# Reading a nanobody interface on a DUF2624 protein

The nanobody covered a largely hydrophobic, mostly helical surface of its target, a DUF2624 domain-containing protein from Bacillaceae. This patch brought together residues from both ends of the target chain and a loop from its middle.

Target sequence: MKILTMNIYQQIINQKLKTLTPDDLMKYGKQYDIYVSKQQATNVLKLIRKNKNINIFNPDEKNQLLREIARVTSPEVARKLNQLFIKFTS

Starting nanobody: DVQLVESGGGLVQPGGSLRLSCAASGFTKHIGFMGWFRQAPGKEREFIGTIMKLFNETWYAVSEKGRFTISRDNSKNTLYLQMNSLRPEDTAVYYCARIVIIAGGPVYTYWGQGTLVTVSS

Folding the sequences together gives this model.
Amino acid sequence: MKILTMNIYQQIINQKLKTLTPDDLMKYGKQYDIYVSKQQATNVLKLIRKNKNINIFNPDEKNQLLREIARVTSPEVARKLNQLFIKFTS
Amino acid sequence: DVQLVESGGGLVQPGGSLRLSCAASGFTKHIGFMGWFRQAPGKEREFIGTIMKLFNETWYAVSEKGRFTISRDNSKNTLYLQMNSLRPEDTAVYYCARIVIIAGGPVYTYWGQGTLVTVSS
């Protein structure tokens, strides 16, 4: 049962990632008080798609992705994304 | 103490409507990964749809061609399933589910007890 539920949510997340645009990412960010330029959103999306096999529920893998995101945006953006992750995963 | 309680099931005629509720307790006030499943007699439990608060979007299984609507009430920590144009093949026990993922740890799926929906003349 837990394997079935994980596969469904993984498919939904993967499908969402395929269709996101930089403008979508900016819009979703703004809803959560996260502000990035269009170029920053473009770079973040490239990072996410390059790392689509990363397990964000593994703390080491998540933290590595957040460090890469901080490099192309800011430490503040990465911190807010981590807070968002915690909020929505428990 | 984590608990999900479905309600709103019952007997309905074909073409009718029902609204199911899933009350959640023992969780934080966030309804992140929550969804609806159903299980018809003799069949595997099937996914109906889910709501993802992060995107403020709902996602439905392809087979549910716009007859079902998922919504939430964060003030009551409650998930809803509005079912319209019901058919006999919608007869099933309907389940609410929440996935809790502990970083670096196990994945838990919490299921409610289910609510029976019977669509029959």

All structures and outcomes here were predicted by computer, and none was measured. Numbering runs sequentially along each chain, not by an antibody scheme. Each variant was built on, and compared with, the best design so far, called the template. Swapped residues belong to the binder, and the residues they touch belong to the target.

## 1. W59D+V107Y

W59 in CDR2 lay against target I12 and K16, and V107 in CDR3 against M6. The pair pushed predicted binding downward. No reliable pose emerged, but trading a broad aromatic ring for a small acid plausibly left I12 uncovered.

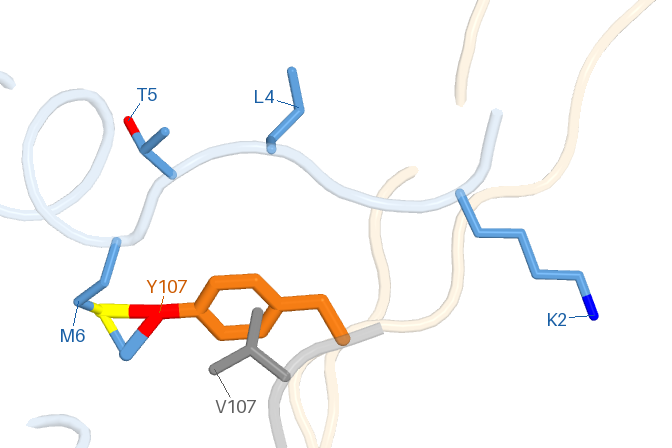
V107Y near target K2, L4, T5 and M6, with the old side chain gray, the new one orange and target residues blue. Here and below, any dashes link polar atoms that lie close in one sampled model; the text counts only contacts that most of the models share.

## 2. G35K+I99T

G35 in CDR1 grazed target Y9, while I99 in CDR3 touched T5 and Y9. The computed outcome was a loss of binding. The pose was uncertain, though both swaps brought polarity toward Y9, which may prefer nonpolar cover.

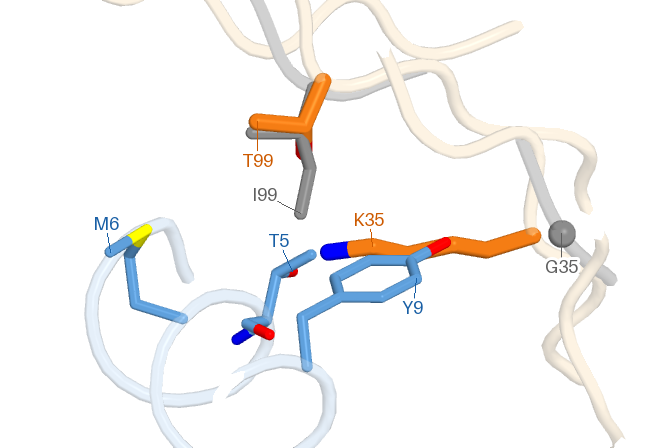
I99T and G35K laid onto the template's pose, near target T5, M6 and Y9.

## 3. M52L+I101V

M52 in CDR2 brushed target I12 and I13, and I101 in CDR3 rested on F57. Versus the template, this variant was predicted to be the stronger binder, and it became the new template.

L52 settled against I12. V101 kept F57, added F85 and T89, and formed a backbone-to-backbone hydrogen bond with T89. Binder T28 also reached target S90, and binder H30 and F33 reached F88, although binder L54 lost its hydrogen bond to Y32. The shorter valine may have let the target's C-terminal end approach, but neither swap was tested alone.

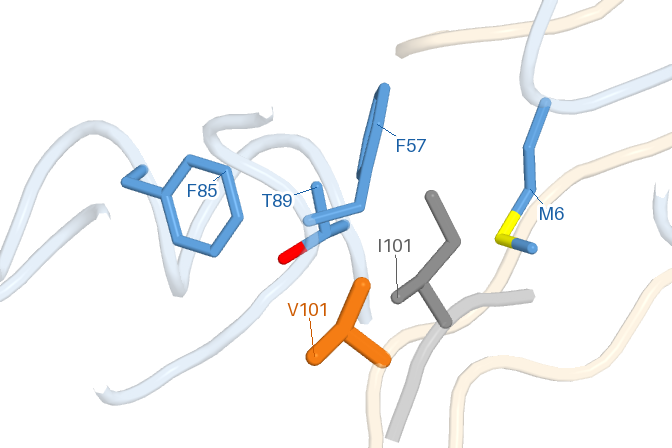
I101V among target M6, F57, F85 and T89.

## 4. R98E+G105P

In CDR3, R98 hydrogen-bonded to the backbone of target S90, and G105 skimmed P59. The variant was expected to lose much affinity. It gave no dependable pose. Glutamate cannot donate arginine's hydrogen bond, and proline may have distorted the loop.

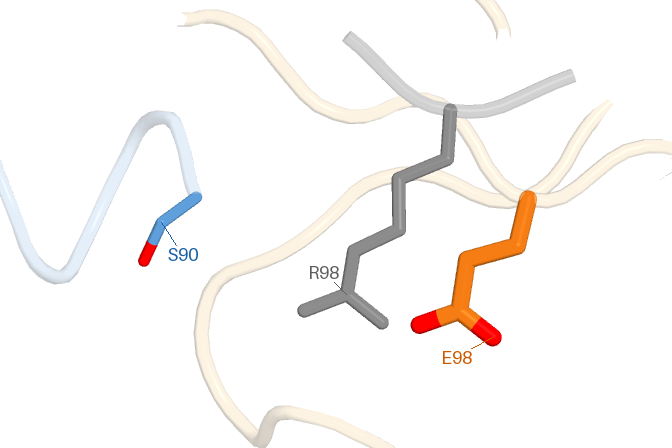
R98E beside target S90.

## 5. F33Y+V100I

F33 in CDR1 bridged target Y9, I13, F57, F88 and T89, while V100 in CDR3 touched S90. These swaps pushed modelled binding sharply downward. Y33 retained only Y9, and I100 had no lasting partner. The added hydroxyl may have fitted poorly in such nonpolar surroundings.

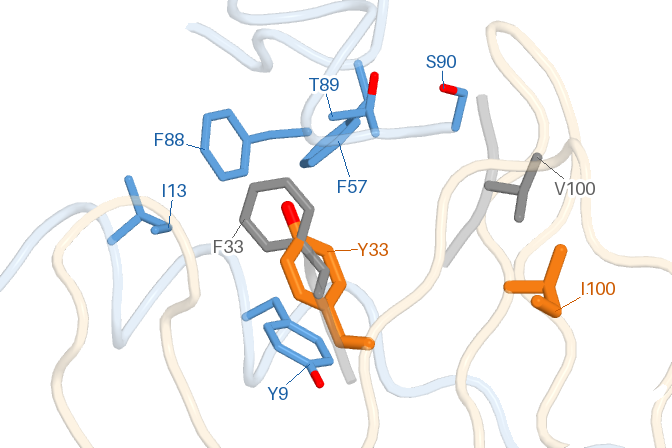
F33Y and V100I with target Y9, I13, F57, F88, T89 and S90.

## 6. H30Y+G32F

In CDR1, H30 leaned on target K87 and F88, and G32 just reached F88. The predicted outcome was weaker binding. Y30 kept K87 and F32 found F57 and T89, but binder F33 lost F88 and T89. The new ring at 32 perhaps competed with its neighbor for the same surface.

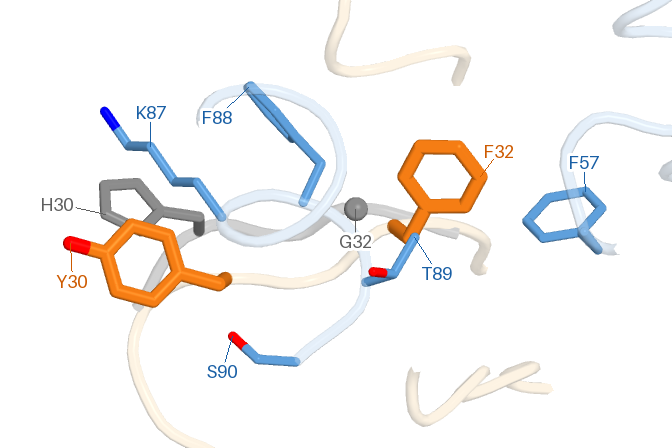
H30Y and G32F near target F57, K87, F88 and T89.

## 7. F55R+G105R

F55 in CDR2 covered target K16, L20 and Y28, while G105 lightly touched P59. Against the template, this was a far weaker binder in the prediction. Its placement was unresolved, but an arginine at 55 would replace aromatic packing with positive charge beside K16, a likely mismatch.

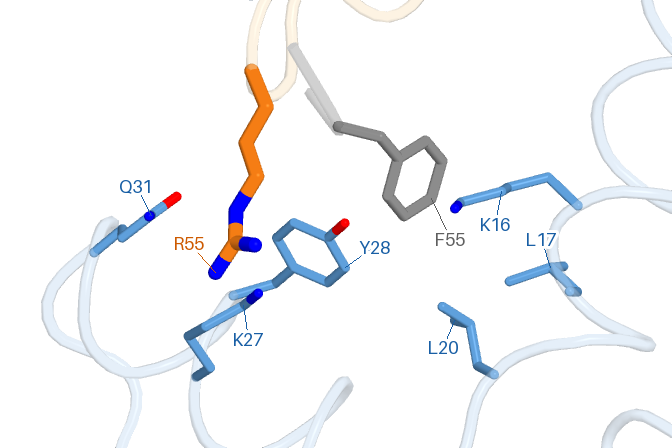
F55R laid onto the template's pose, near target K16, L20, K27 and Y28.

## 8. G35I+R98H

In this template, G35's backbone hydrogen-bonded to target Y9, and R98 bonded to the S90 backbone. The variant was predicted to lose affinity. Neither new residue held a steady contact. Histidine was probably too short to replace arginine, and isoleucine may have disturbed Y9's approach.

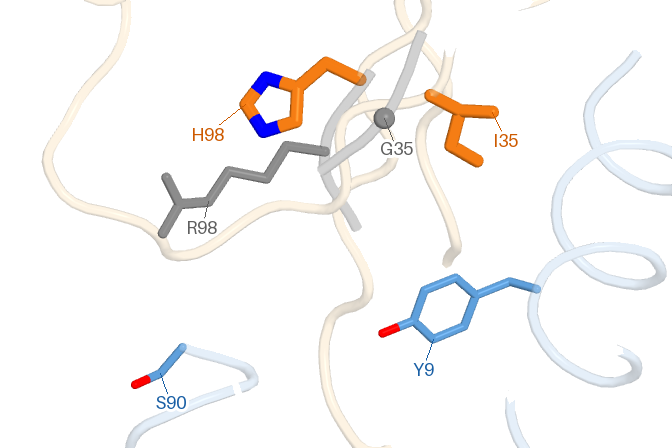
G35I and R98H with target Y9 and S90.

## 9. L52V+I99E

L52 touched target I12, and I99 sat against T5, Y9 and F57. Together the swaps drove computed binding steeply downward. V52 kept I12, but E99 only grazed M6, N7 and Y9, and the binder shifted. The cost of burying a charge in this hydrophobic patch is a likely explanation.

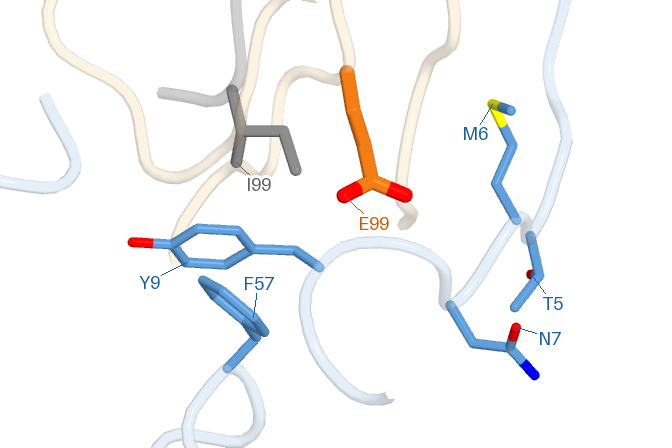
I99E near target T5, M6, N7, Y9 and F57.

## 10. L54W+E57I

In CDR2, L54 nestled against target Y32 and L84, while E57 formed a salt bridge with K16. The modelled outcome was a large loss of binding. No trustworthy pose resulted. Isoleucine cannot make the salt bridge, and tryptophan may have been too bulky.

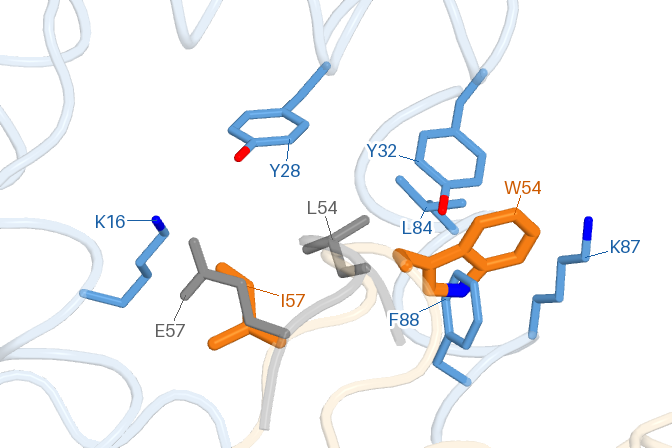
L54W and E57I laid onto the template's pose, near target K16, Y28, Y32 and L84.

## 11. L54W+W59F

L54, beside target Y32 and L84, was now swapped along with W59, which spanned I12, Q15 and K16. Versus the template, the variant was predicted to bind far more weakly. W54 kept its partners and added F88, while F59 lost K16. Those modest changes do not explain so large a drop, though W54 appearing in two steep losses hints at crowding.

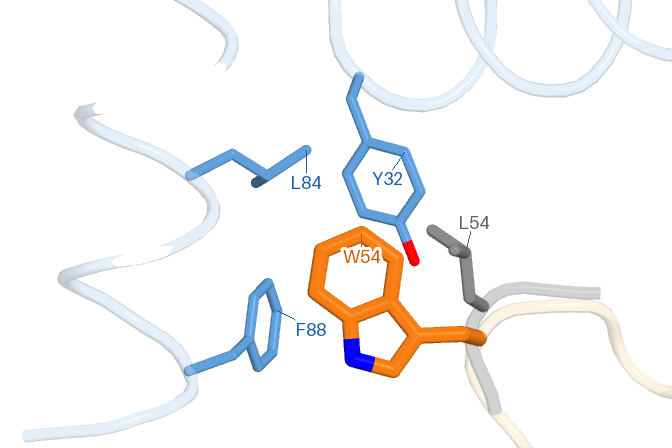
L54W against target Y32, L84 and F88.

## 12. G105M+V107I

G105 scarcely met target P59, and V107 lay on M6 and F57. The variant was expected to lose affinity. M105 found no stable partner and I107 kept both contacts, while binder I99 lost F57. All three variants replacing G105 fared worse, so the loop may need glycine's flexibility, although each carried a second swap.

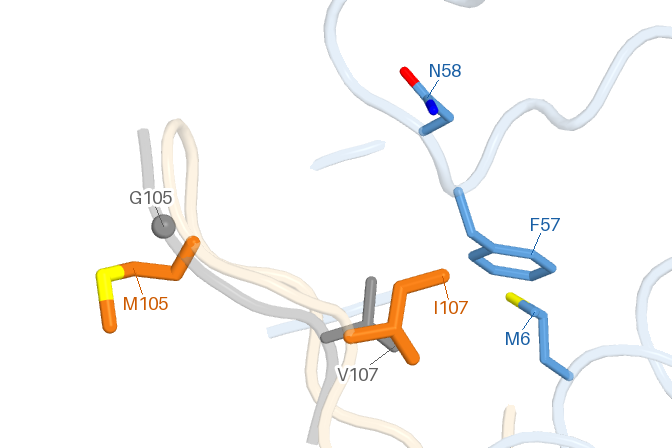
V107I and G105M near target M6, F57 and N58.

## 13. V101Q+T109K

V101 touched target F57, F85 and T89, with a backbone bond to T89, and T109 in CDR3 touched T5. The pair moved predicted binding downward. K109 gained a hydrogen bond to T5, but Q101 retained only F57 and the pose moved. The new bond apparently could not repay the lost contacts.

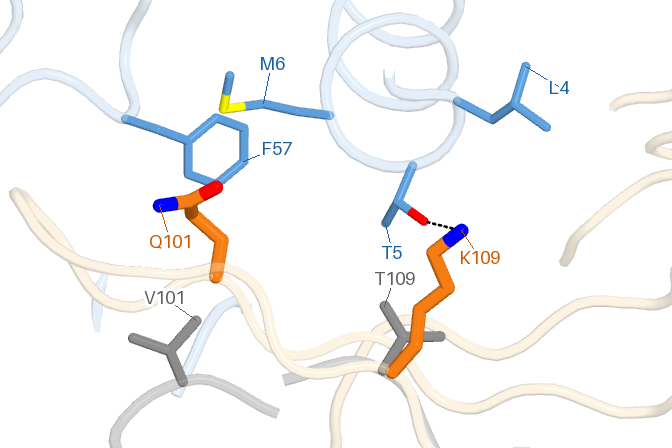
V101Q and T109K near target L4, T5, M6 and F57, with the template laid onto the new pose.

## 14. F33W+I99M

F33 and I99 shared target Y9 and F57, with F33 also reaching I13, F88 and T89, and I99 reaching T5. The computed result was a loss of binding. W33 kept its partners and hydrogen-bonded to the F88 backbone, while M99 exchanged T5 for M6. Binder M34 lost its backbone bond to Y9, but the contacts offer no clear explanation.

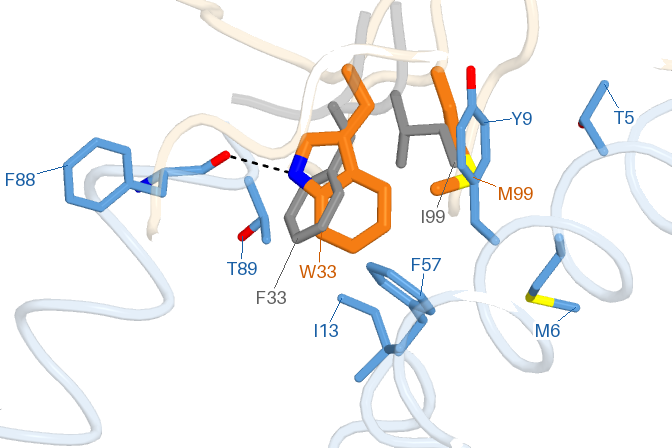
F33W and I99M among target T5, M6, Y9, I13, F57 and F88.

## 15. T28Y+G35Y

T28 in CDR1 rested on target S90, and G35 made its backbone bond to Y9. Relative to the template, this was the weaker predicted binder. The binder's new Y28 made no lasting contact. Y35 touched Y9, but the backbone bonds from binder positions 34 and 35 disappeared, suggesting that glycine had left room Y9 needed.

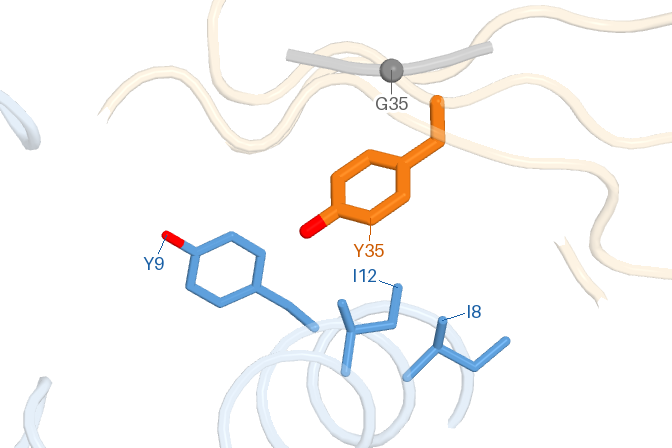
G35Y beside target I8, Y9 and I12.

## 16. K29N+L54I

K29 in CDR1 had no regular partner, and L54 touched target Y32 and L84. The variant was predicted to gain affinity and became the template.

N29 hydrogen-bonded to the K87 backbone, and I54 added F88. CDR1 seemed to rearrange, as binder I31 took over K87 and F88 from H30, and binder T28 released S90. Either swap could have helped. Reaching F88 was no guarantee by itself, since the bulkier W54 had done so too.

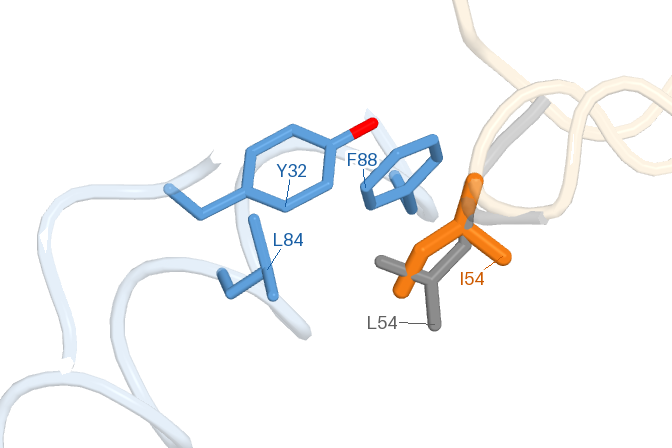
L54I against target Y32, L84 and F88.

## 17. I31L+I99L

I31 lay on target K87 and F88, and I99 now touched only T5 and Y9. These swaps pushed predicted binding upward, and both were kept. L31 held the same partners, L99 added M6 and F57, and binder I54 gained a backbone hydrogen bond to Y32. Leucine's branching may fill the space at 99 better while staying nonpolar, though L31 may share the credit.

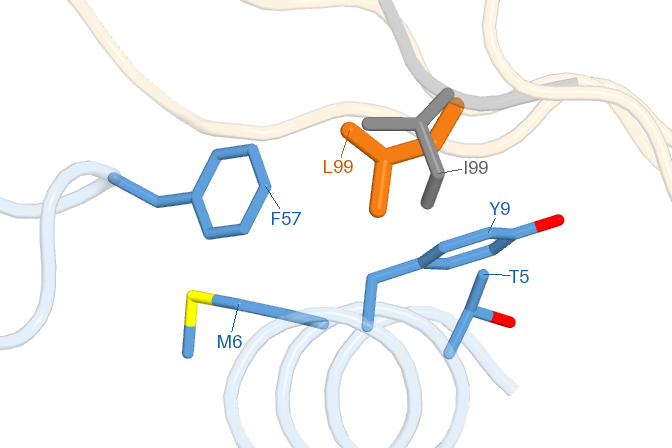
I99L among target T5, M6, Y9 and F57.

## What this target wants

Variant 17 was the best overall, carrying K29N+I31L+M52L+L54I+I99L+I101V. Its interface was modelled with confidence, and its predicted binding was far better than the start's.

Final nanobody: DVQLVESGGGLVQPGGSLRLSCAASGFTNHLGFMGWFRQAPGKEREFIGTILKIFNETWYAVSEKGRFTISRDNSKNTLYLQMNSLRPEDTAVYYCARLVVIAGGPVYTYWGQGTLVTVSS

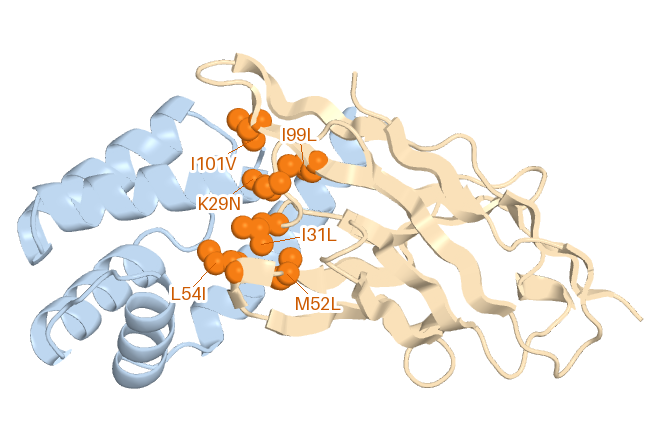
The final complex, with the target pale blue, the binder pale orange and side chains changed from the start as orange spheres.

The predictions favor a closely fitted hydrophobic center. Binder F33 and L99 shared target Y9 and F57, while a compact V101 reached F85 and T89. Around them, medium aliphatic side chains suited binder positions 31, 52 and 54, and aromatic F55 and W59 flanked target K16.

They also favor polar residues with definite partners: binder E57 for target K16, T50 for Y9, and N29 and R98 for the backbones of K87 and S90. Glycine was preferred at binder positions 35 and 105.

Because swaps came in pairs, single-position rules remain inferences. Still, the predictions argue against polar or charged side chains at binder positions 99 and 101, charges at 55 and 59, larger rings at 33, tryptophan at 54, and giving up E57 or R98. They favor small adjustments of hydrophobic shape over added bulk.